# Side-chain replacements in a minibinder against bacterial tRNA-specific adenosine deaminase

The binder covers a surface of bacterial tRNA-specific adenosine deaminase where helices, strands and a loop present lysines alongside hydrophobic and polar side chains. The binder has 69 residues and meets this surface with two helices.

Target sequence: MEKYFIEQALLQSNKARSIDEVPIGALIVKDNKIIATAYNKKEKNKNPLGHAELIAIKKACKKLRSWRLNGCSIYVTLEPCSMCLSAIIQARIDNVYFGASDPKSGACGGLFNLLDQKGFNHYPNIKNLKIDACSTILKDYFKSKRNNSK

Starting design: GEEEEEEEEKKRKKKAATAAHFAAFKALMAEKRAVEAKLGPSEEIDEFFDSLSDELTQILIEEQEKILQ

A model of the two together, with the target as the first chain:
């Protein structure tokens, strides 16, 4: 099931790429069912909060009519940054699965590990699925942006 | 054999469903750009088109489940 869900998140990331956004996709799962999907919209909406994870969380909370997402898992193609991981903690999400590590901004071990800090009210389980396609789509995207400037 | 042909048919159906999904998504985004050109971008326009994209995603999920049966 992990492979199926991360592949669906990757499909969302391809939607972002098709509209010239950084190709990051996310989804929220409860009871083995996808209840929310999202893709990155930061540039298009001119919104620094336009991360796929935050959009997915907002949709899931609306669908469940709750700010709490206990029993939910989030699947995201790129390691969450500290902003998104903090939102995941606030939402009480049980599990975080990500496809690719982010050494520049990842808060789940890539740049640093936010969960090394004690005192949070909730600690999600974290798993890096190490999905090559999630890394490749990002590398290809940024390569194409660099080449177009020349 | 028959089993190999069935598996190849499932792969063709999955590829076709995915291609149709992205074609529909691109058409939806073209409609969104046309609306934004007339009215200007807004959160309401974004939410409306996002809800339609979510319906497209749900249709694809259901189609993939049928193919696996």
């Amino acid at each position: 099931m992990e492979k199926y869900f991360i592949e669906q998140a990757l499909l969302q990331s391809n939607k972002a790429r098709s509209i010239d956004e950084v190709p990051i996709g996310a989804l929220i799962v409860k009871d083995n069912k996808i209840i929310a999907t999202a893709y990155n919209k930061k540039e298009k909406n001119k919104n620094p909060l336009g991360h796929a994870e935050l959009i997915a969380i907002k949709k899931a909370c609306k669908k469940l009519r709750s700010w709490r997402l206990n029993g939910c898992s989030i699947y995201v193609t790129l390691e969450p940054c500290s902003m998104c991981l903090s939102a995941i903690i606030q939402a009480r999400i049980d599990n975080v699965y990500f496809g690719a590590s982010d050494p520049k901004s990842g808060a789940c071990g890539g740049l640093f590990n936010l969960l090394d800090q004690k005192g949070f009210n909730h600690y999600p389980n974290i798993k890096n699925l190490k999905i090559d396609a999630c890394s490749t789509i990002l590398k290809d995207y940024f390569k194409s942006k660099r080449n177009n400037s020349k | 054999g028959e089993e190999e042909e069935e598996e190849e048919e499932k792969k063709r159906k999955k590829k076709a469903a995915t291609a149709a999904h992205f074609a529909a998504f691109k058409a939806l985004m073209a409609e969104k750009r046309a609306v934004e050109a007339k009215l200007g971008p807004s959160e309401e326009i974004d939410e409306f088109f996002d809800s339609l994209s979510d319906e497209l995603t749900q249709i694809l999920i259901e189609e993939q489940e049928k193919i696996l049966q």

All structures, and all judgments of whether binding rises, falls or holds, are computed rather than measured. Each trial modifies the incumbent, the best design so far, and is compared with it.

## Trial 1: I61S

Ile61, in the binder's second helix, rests against Ile34 on a target strand. In silico, the I61S variant's affinity declines relative to the incumbent. Its placement on the target is unreliable, so contacts cannot be assigned, but serine is probably too small and polar to cover Ile34.

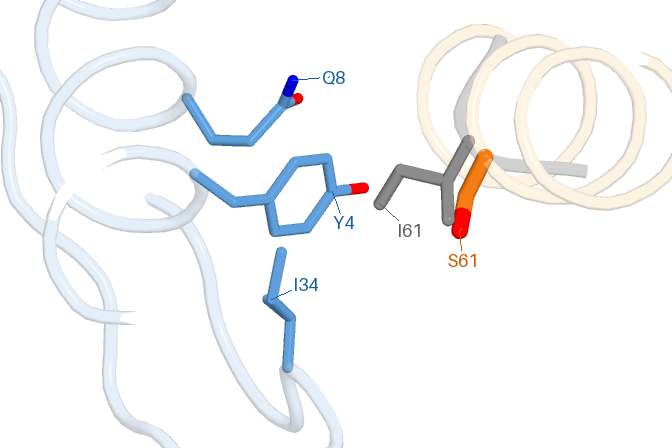
I61S near target Tyr4, Gln8 and Ile34, with the old side chain gray, the new one orange and target residues blue. The close-ups each come from a single predicted structure, whose polar contacts are dashed; the text counts only contacts that most of the models share.

## Trial 2: F25M and S53Y

First-helix Phe25 lies against target Lys15, Ile19 and Tyr39, while second-helix Ser53 hydrogen-bonds to Lys15. The pair amounts to a predicted downgrade in binding. No dependable binding arrangement emerges, and the effect of losing one ring cannot be separated from that of adding another.

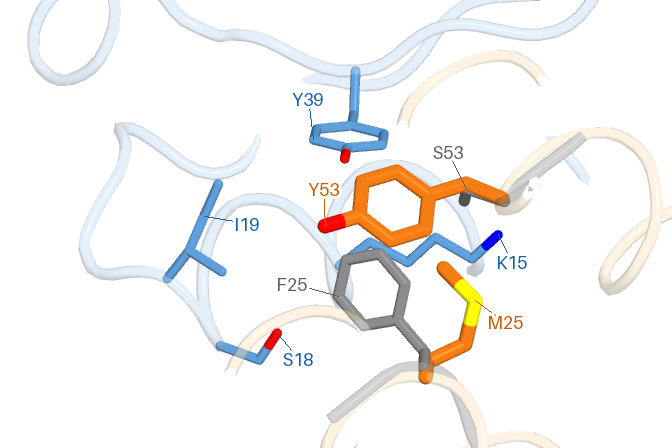
F25M and S53Y, laid onto the earlier design's pose, with target Lys15, Ser18, Ile19 and Tyr39.

## Trial 3: S53D

Here Ser53, a hydrogen-bond partner of target Lys15, is replaced alone. Grafting S53D onto the incumbent greatly improves its modelled grip, and the replacement is kept. Asp53 lies against Lys15 and forms a salt bridge with it, so pairing that positive charge probably explains the gain. Binder Phe22 shifts from target Leu11 to Ser18, and binder Leu60 draws back from Leu11.

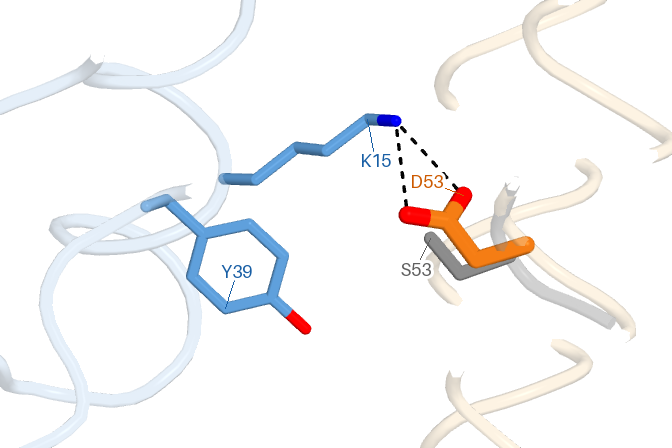
S53D with target Lys15 and Tyr39.

## Trial 4: Q64A

Gln64, late in the second helix, hydrogen-bonds to target Tyr4 and Gln8. The computed effect of Q64A on binding is strongly detrimental. Alanine makes no lasting contact, and the distant salt bridges from binder Asp46 to target Lys41 and from Asp50 to Lys59 disappear. Glutamine's long polar side chain may help position the whole helix.

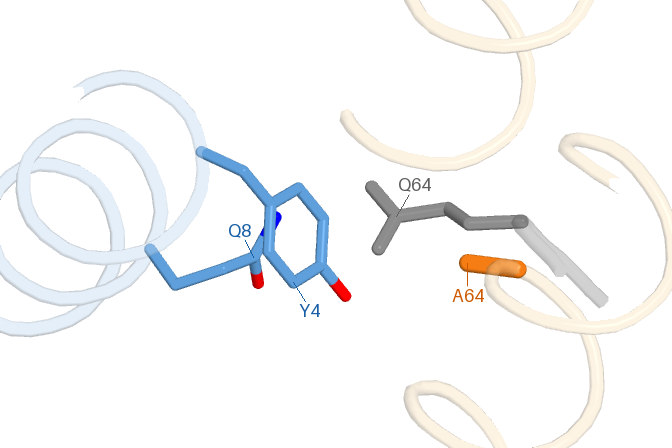
Q64A with target Tyr4 and Gln8.

## Trial 5: M29V and D54N

First-helix Met29 contacts target Ile19, and second-helix Asp54 forms a salt bridge with Lys59. With M29V and D54N in place, the incumbent is predicted to remain much the better binder. Val29 still reaches Ile19, but Asn54 offers Lys59 only a hydrogen bond, and binder Asp46 loses its bridge to Lys41. Lost charge pairing is a plausible cause, although neither replacement is isolated.

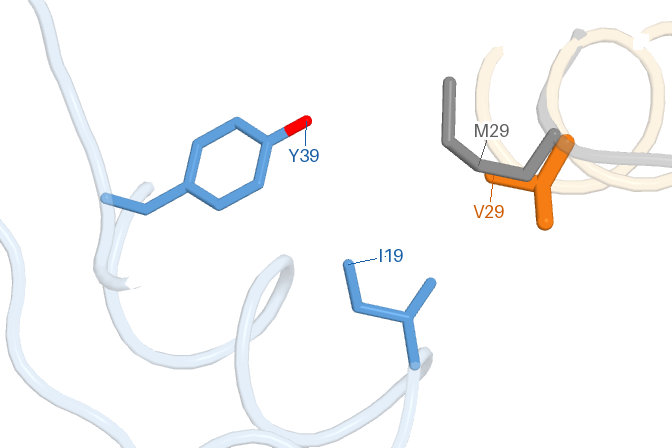
M29V with target Ile19 and Tyr39.

## Trial 6: L60F

Leu60, in the second helix, only grazes target Leu11. Incorporating L60F is expected to leave affinity about the same, so the incumbent stands. The larger ring settles against Leu11, but binder Gln64 loses its hydrogen bonds to Tyr4 and Gln8. Added hydrophobic contact and lost polar contact may cancel.

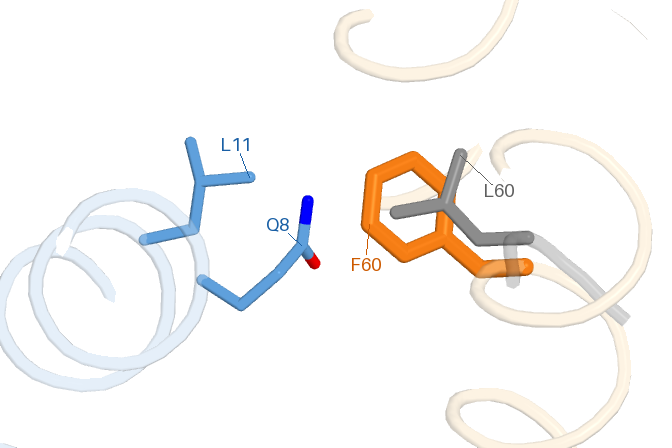
L60F with target Gln8 and Leu11.

## Trial 7: F22M and V35A

In the first helix, Phe22 touches target Asn14, Lys15 and Ser18, whereas Val35 has no persistent target contact. In silico, the double variant's affinity improves over the incumbent, and both replacements carry forward. Met22 lies against Leu11 and Lys15, while Ala35 stays off the target. Flexible methionine may fit beside Leu11 better than a rigid ring, but the credit belongs to the pair.

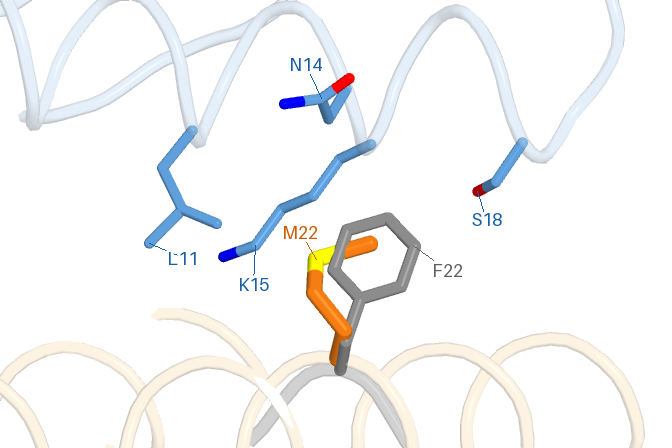
F22M with target Leu11, Asn14, Lys15 and Ser18.

## Trial 8: D50N

Asp50, in the second helix, forms salt bridges with Lys41 on a target loop and Lys59 on a target helix. D50N is a large predicted downgrade in binding. Asn50 keeps only a hydrogen bond to Lys41, and binder Asp46 also loses its bridge to that lysine. Because asparagine closely matches aspartate in size, the missing charge is the likely cause.

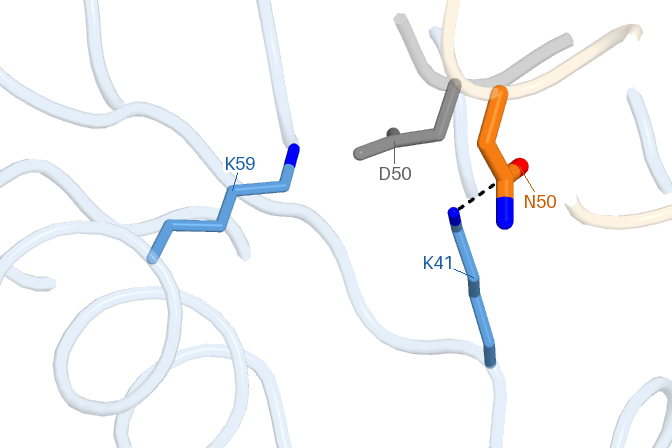
D50N with target Lys41 and Lys59.

## Trial 9: D46S

Asp46, one helical turn before Asp50, also pairs with target Lys41. Adding D46S to the incumbent greatly loosens its modelled grip. Ser46 merely brushes target Asn45, which suggests that a short, neutral side chain cannot hold the loop lysine.

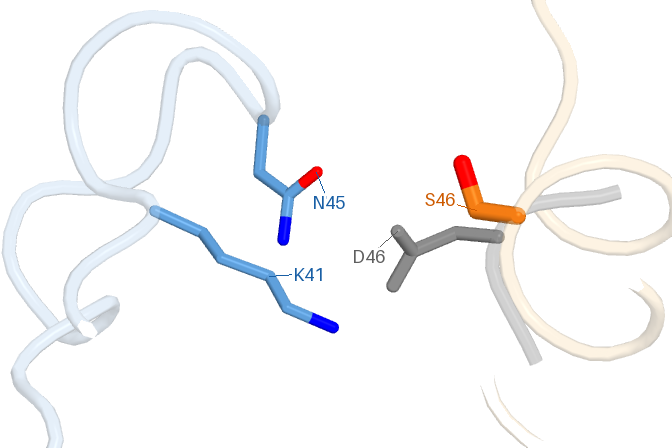
D46S with target Lys41 and Asn45.

## Trial 10: D50Q

This replacement again removes the aspartate that bridges target Lys41 and Lys59. The computed effect of D50Q on binding is strongly detrimental. Like asparagine, glutamine hydrogen-bonds to Lys41 without engaging Lys59, and the bridge from binder Asp46 is lost. Extra length apparently cannot substitute for charge.

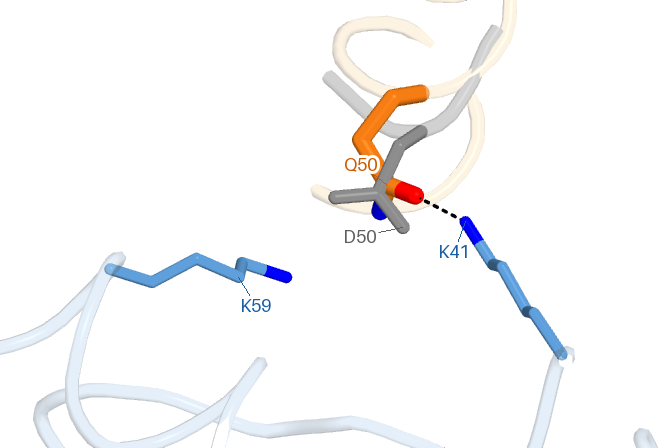
D50Q with target Lys41 and Lys59.

## Trial 11: K14M

Binder Lys14, in the first helix, makes only glancing contact with target Glu7. With K14M, the incumbent is predicted to be outperformed, and the variant takes its place. Met14 itself only skims target Tyr4, but binder Thr18 gains contact with Leu11, and binder Gln64 and Leu68 close against Tyr4. The benefit may be indirect, with an uncharged side chain letting this end of the binder sit closer.

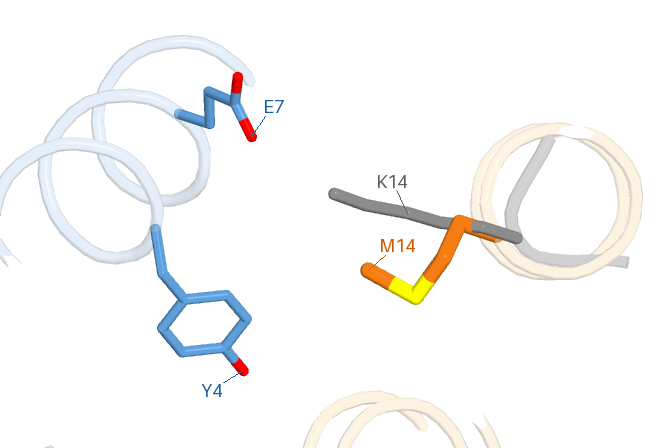
K14M with target Tyr4 and Glu7.

## Trial 12: E36K and D50F

First-helix Glu36 has no stable target contact, while Asp50 pairs with target Lys41 and Lys59. Incorporating E36K and D50F is expected to reduce affinity sharply. Lys36 remains unengaged, and Phe50 lies against Tyr39 and Lys41 in place of the salt bridges. Both replacements make the binder less negative, which probably suits this lysine-rich surface poorly, but their shares are unresolved.

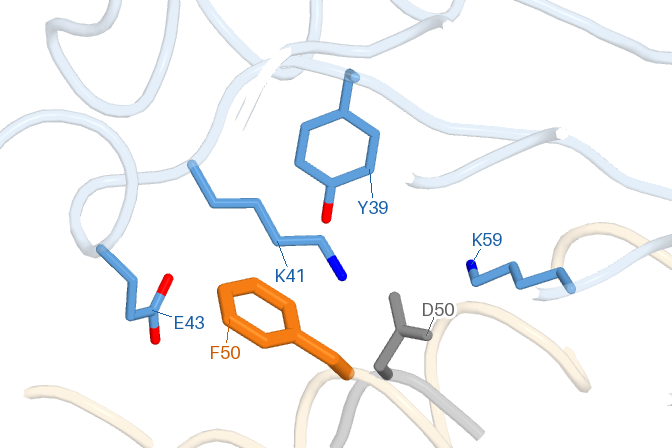
D50F with target Tyr39, Lys41, Glu43 and Lys59.

## Trial 13: H21W

His21, in the first helix, rests against target Lys15 and hydrogen-bonds to it. In silico, the H21W variant's affinity falls below the incumbent's. Trp21 touches Leu11 and Lys15 but lacks the hydrogen bond, while binder Met22 loses Leu11 and Asp50 loses Lys59. The bulky ring seems to take over a neighbor's contact at the cost of polar interactions.

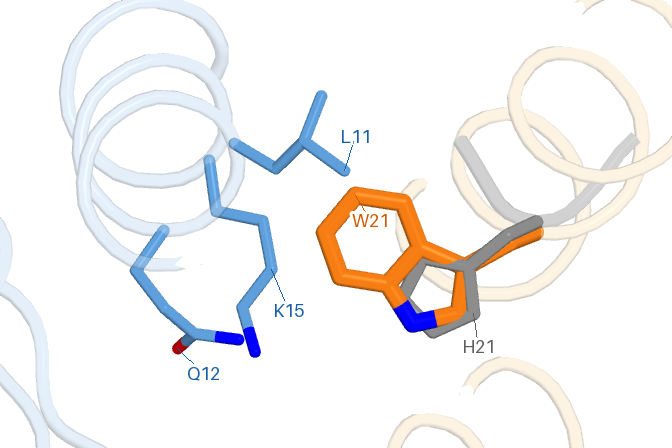
H21W with target Leu11, Gln12 and Lys15.

## Trial 14: D46N and D53V

Binder Asp46 and Asp53 form salt bridges with target Lys41 and Lys15, respectively. Together, D46N and D53V are a large predicted downgrade in binding. Asn46 only grazes Asn45, Val53 hardly reaches Lys15 and Tyr39, and the binder shifts on the target, losing the bridge from Asp50 to Lys59. Removing the charges probably explains the decline, though it cannot be divided between them.

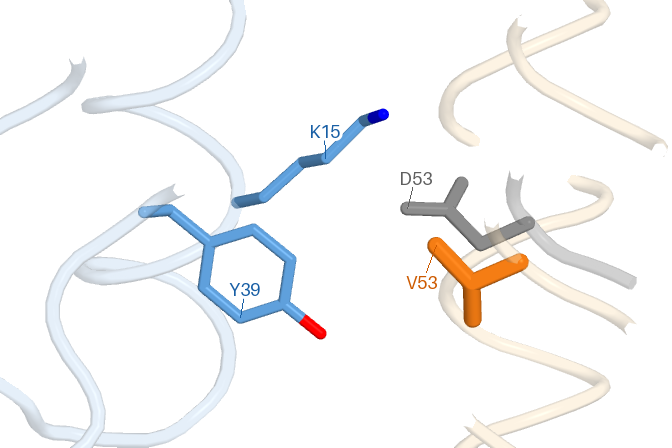
D53V with target Lys15 and Tyr39.

## Trial 15: E36Q and Q64E

Glu36 makes no lasting target contact, and Gln64 both touches and hydrogen-bonds to target Tyr4. Grafting E36Q and Q64E onto the incumbent greatly loosens its modelled grip. Gln36 stays unengaged and Glu64 hydrogen-bonds to Tyr4 and Gln8, so local contacts do not explain the result. The binder does shift, separating its Thr18 from Leu11 and its Asp50 from Lys59, and either replacement could be responsible.

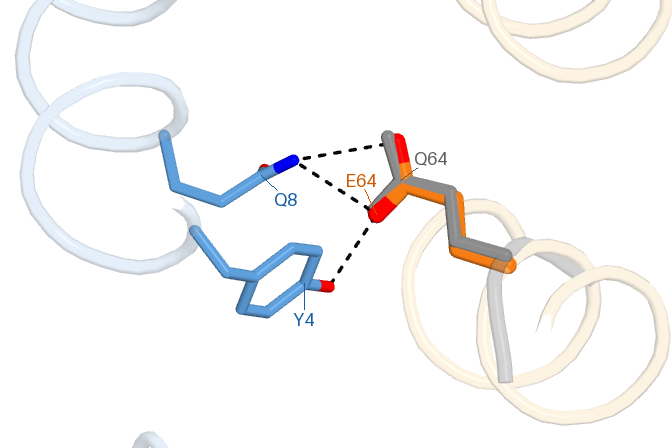
Q64E with target Tyr4 and Gln8.

## Trial 16: E36K

Glu36, which has no steady partner on the target, is now replaced alone. The computed effect of E36K on binding is strongly detrimental. Lys36 also lacks a partner, yet binder Thr18 loses Leu11 and Asp50 loses Lys59. Direct contacts at position 36 offer no explanation, but longer-range attraction between glutamate and the target's lysines would fit every variant tried there. The decline in trial 12 therefore cannot be assigned simply to D50F.

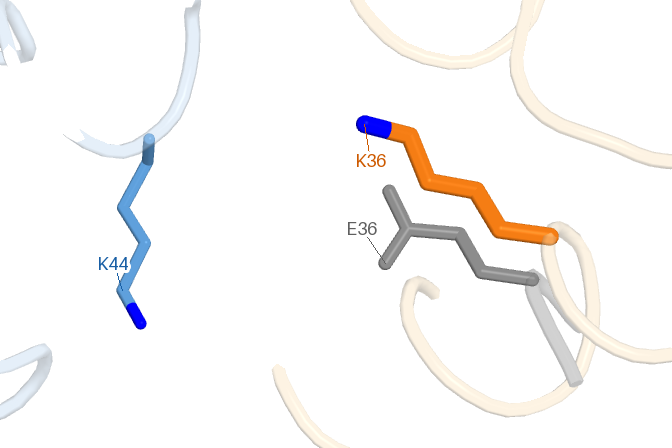
E36K with target Lys44.

## Trial 17: I61S

The replacement from trial 1 recurs in the current incumbent, where Ile61 still lies against target Ile34. With I61S, the incumbent is predicted to remain by far the better binder. Ser61 makes only marginal contact with Tyr4 and Ile34, supporting the inference that this site needs hydrophobic bulk.

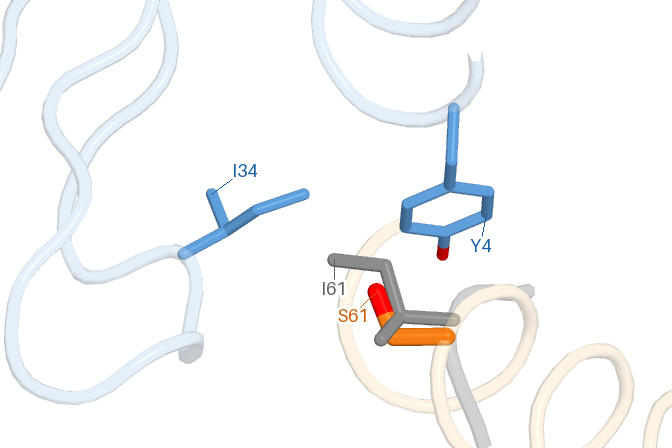
I61S with target Tyr4 and Ile34.

## Trial 18: D53E

Asp53 lies against target Lys15 and pairs with its charge. Incorporating D53E is expected to reduce affinity. Glu53 leaves Lys15 to contact and hydrogen-bond with Tyr39, and binder Asp50 loses Lys59. The charge is unchanged, so the extra methylene probably carries the carboxylate out of position.

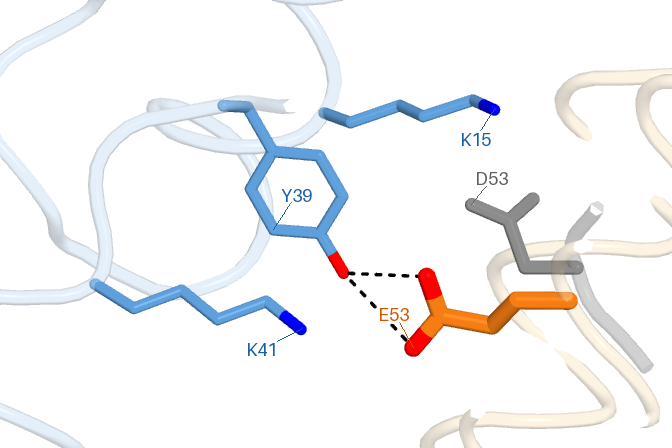
D53E with target Lys15, Tyr39 and Lys41.

## Trial 19: D46Y

Asp46 forms a salt bridge with target Lys41. In silico, the D46Y variant's affinity declines relative to the incumbent. Tyr46 lies along Lys41 and hydrogen-bonds to it. This may explain why the penalty is milder than with serine, though these contacts apparently fall short of a charge pair.

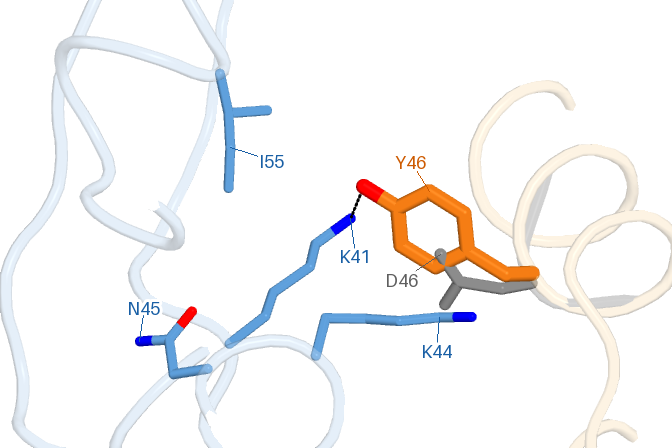
D46Y with target Lys41, Lys44, Asn45 and Ile55.

## The resulting design

The best design overall is the trial 11 variant, which carries K14M, F22M, V35A and S53D. It is predicted to bind far better than the starting design, and its interface is modelled with confidence.

Final design: GEEEEEEEEKKRKMKAATAAHMAAFKALMAEKRAAEAKLGPSEEIDEFFDSLDDELTQILIEEQEKILQ

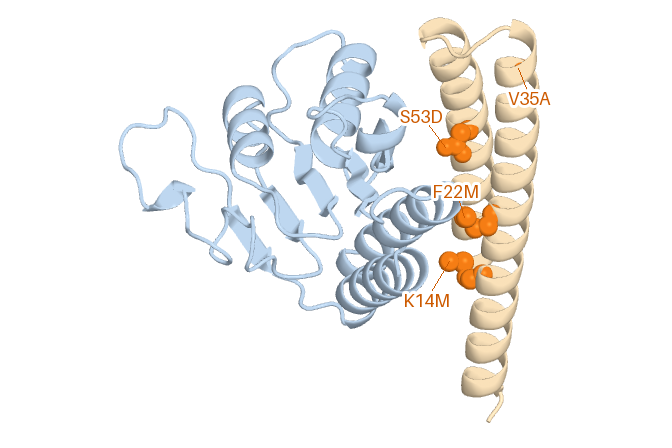
The final complex, with the target pale blue, the binder pale orange and side chains that differ from the start as orange spheres.

## What this target wants from a binder

The predictions favor a row of aspartates on the binder's second helix facing the target's lysines: Asp46 to Lys41, Asp50 to Lys41 and Lys59, Asp53 to Lys15, and Asp54 to Lys59. The evidence for Asp54 rests on a paired trial. Placement matters as well as charge, since aspartate outperforms glutamate at position 53.

Further along that helix, the models favor hydrophobic Ile61 against target Ile34 and polar Gln64 against Tyr4, while position 60 tolerates leucine or phenylalanine. Binder Thr57 and Leu68 add contacts but are untested. On the first helix, the preferred design has compact, hydrogen-bonding His21 at target Lys15 and methionine at position 14. Its Met22, Phe25 and Met29 cover the patch formed by target Leu11, Lys15, Ile19 and Tyr39, although none of these positions is varied alone.

The predictions argue against neutralizing the aspartates, shrinking Ile61 or Gln64, placing tryptophan at position 21, or reversing the charge of Glu36 despite its lack of direct contact. In these models, added aromatic contact does not make up for a lost salt bridge or hydrogen bond to a target lysine.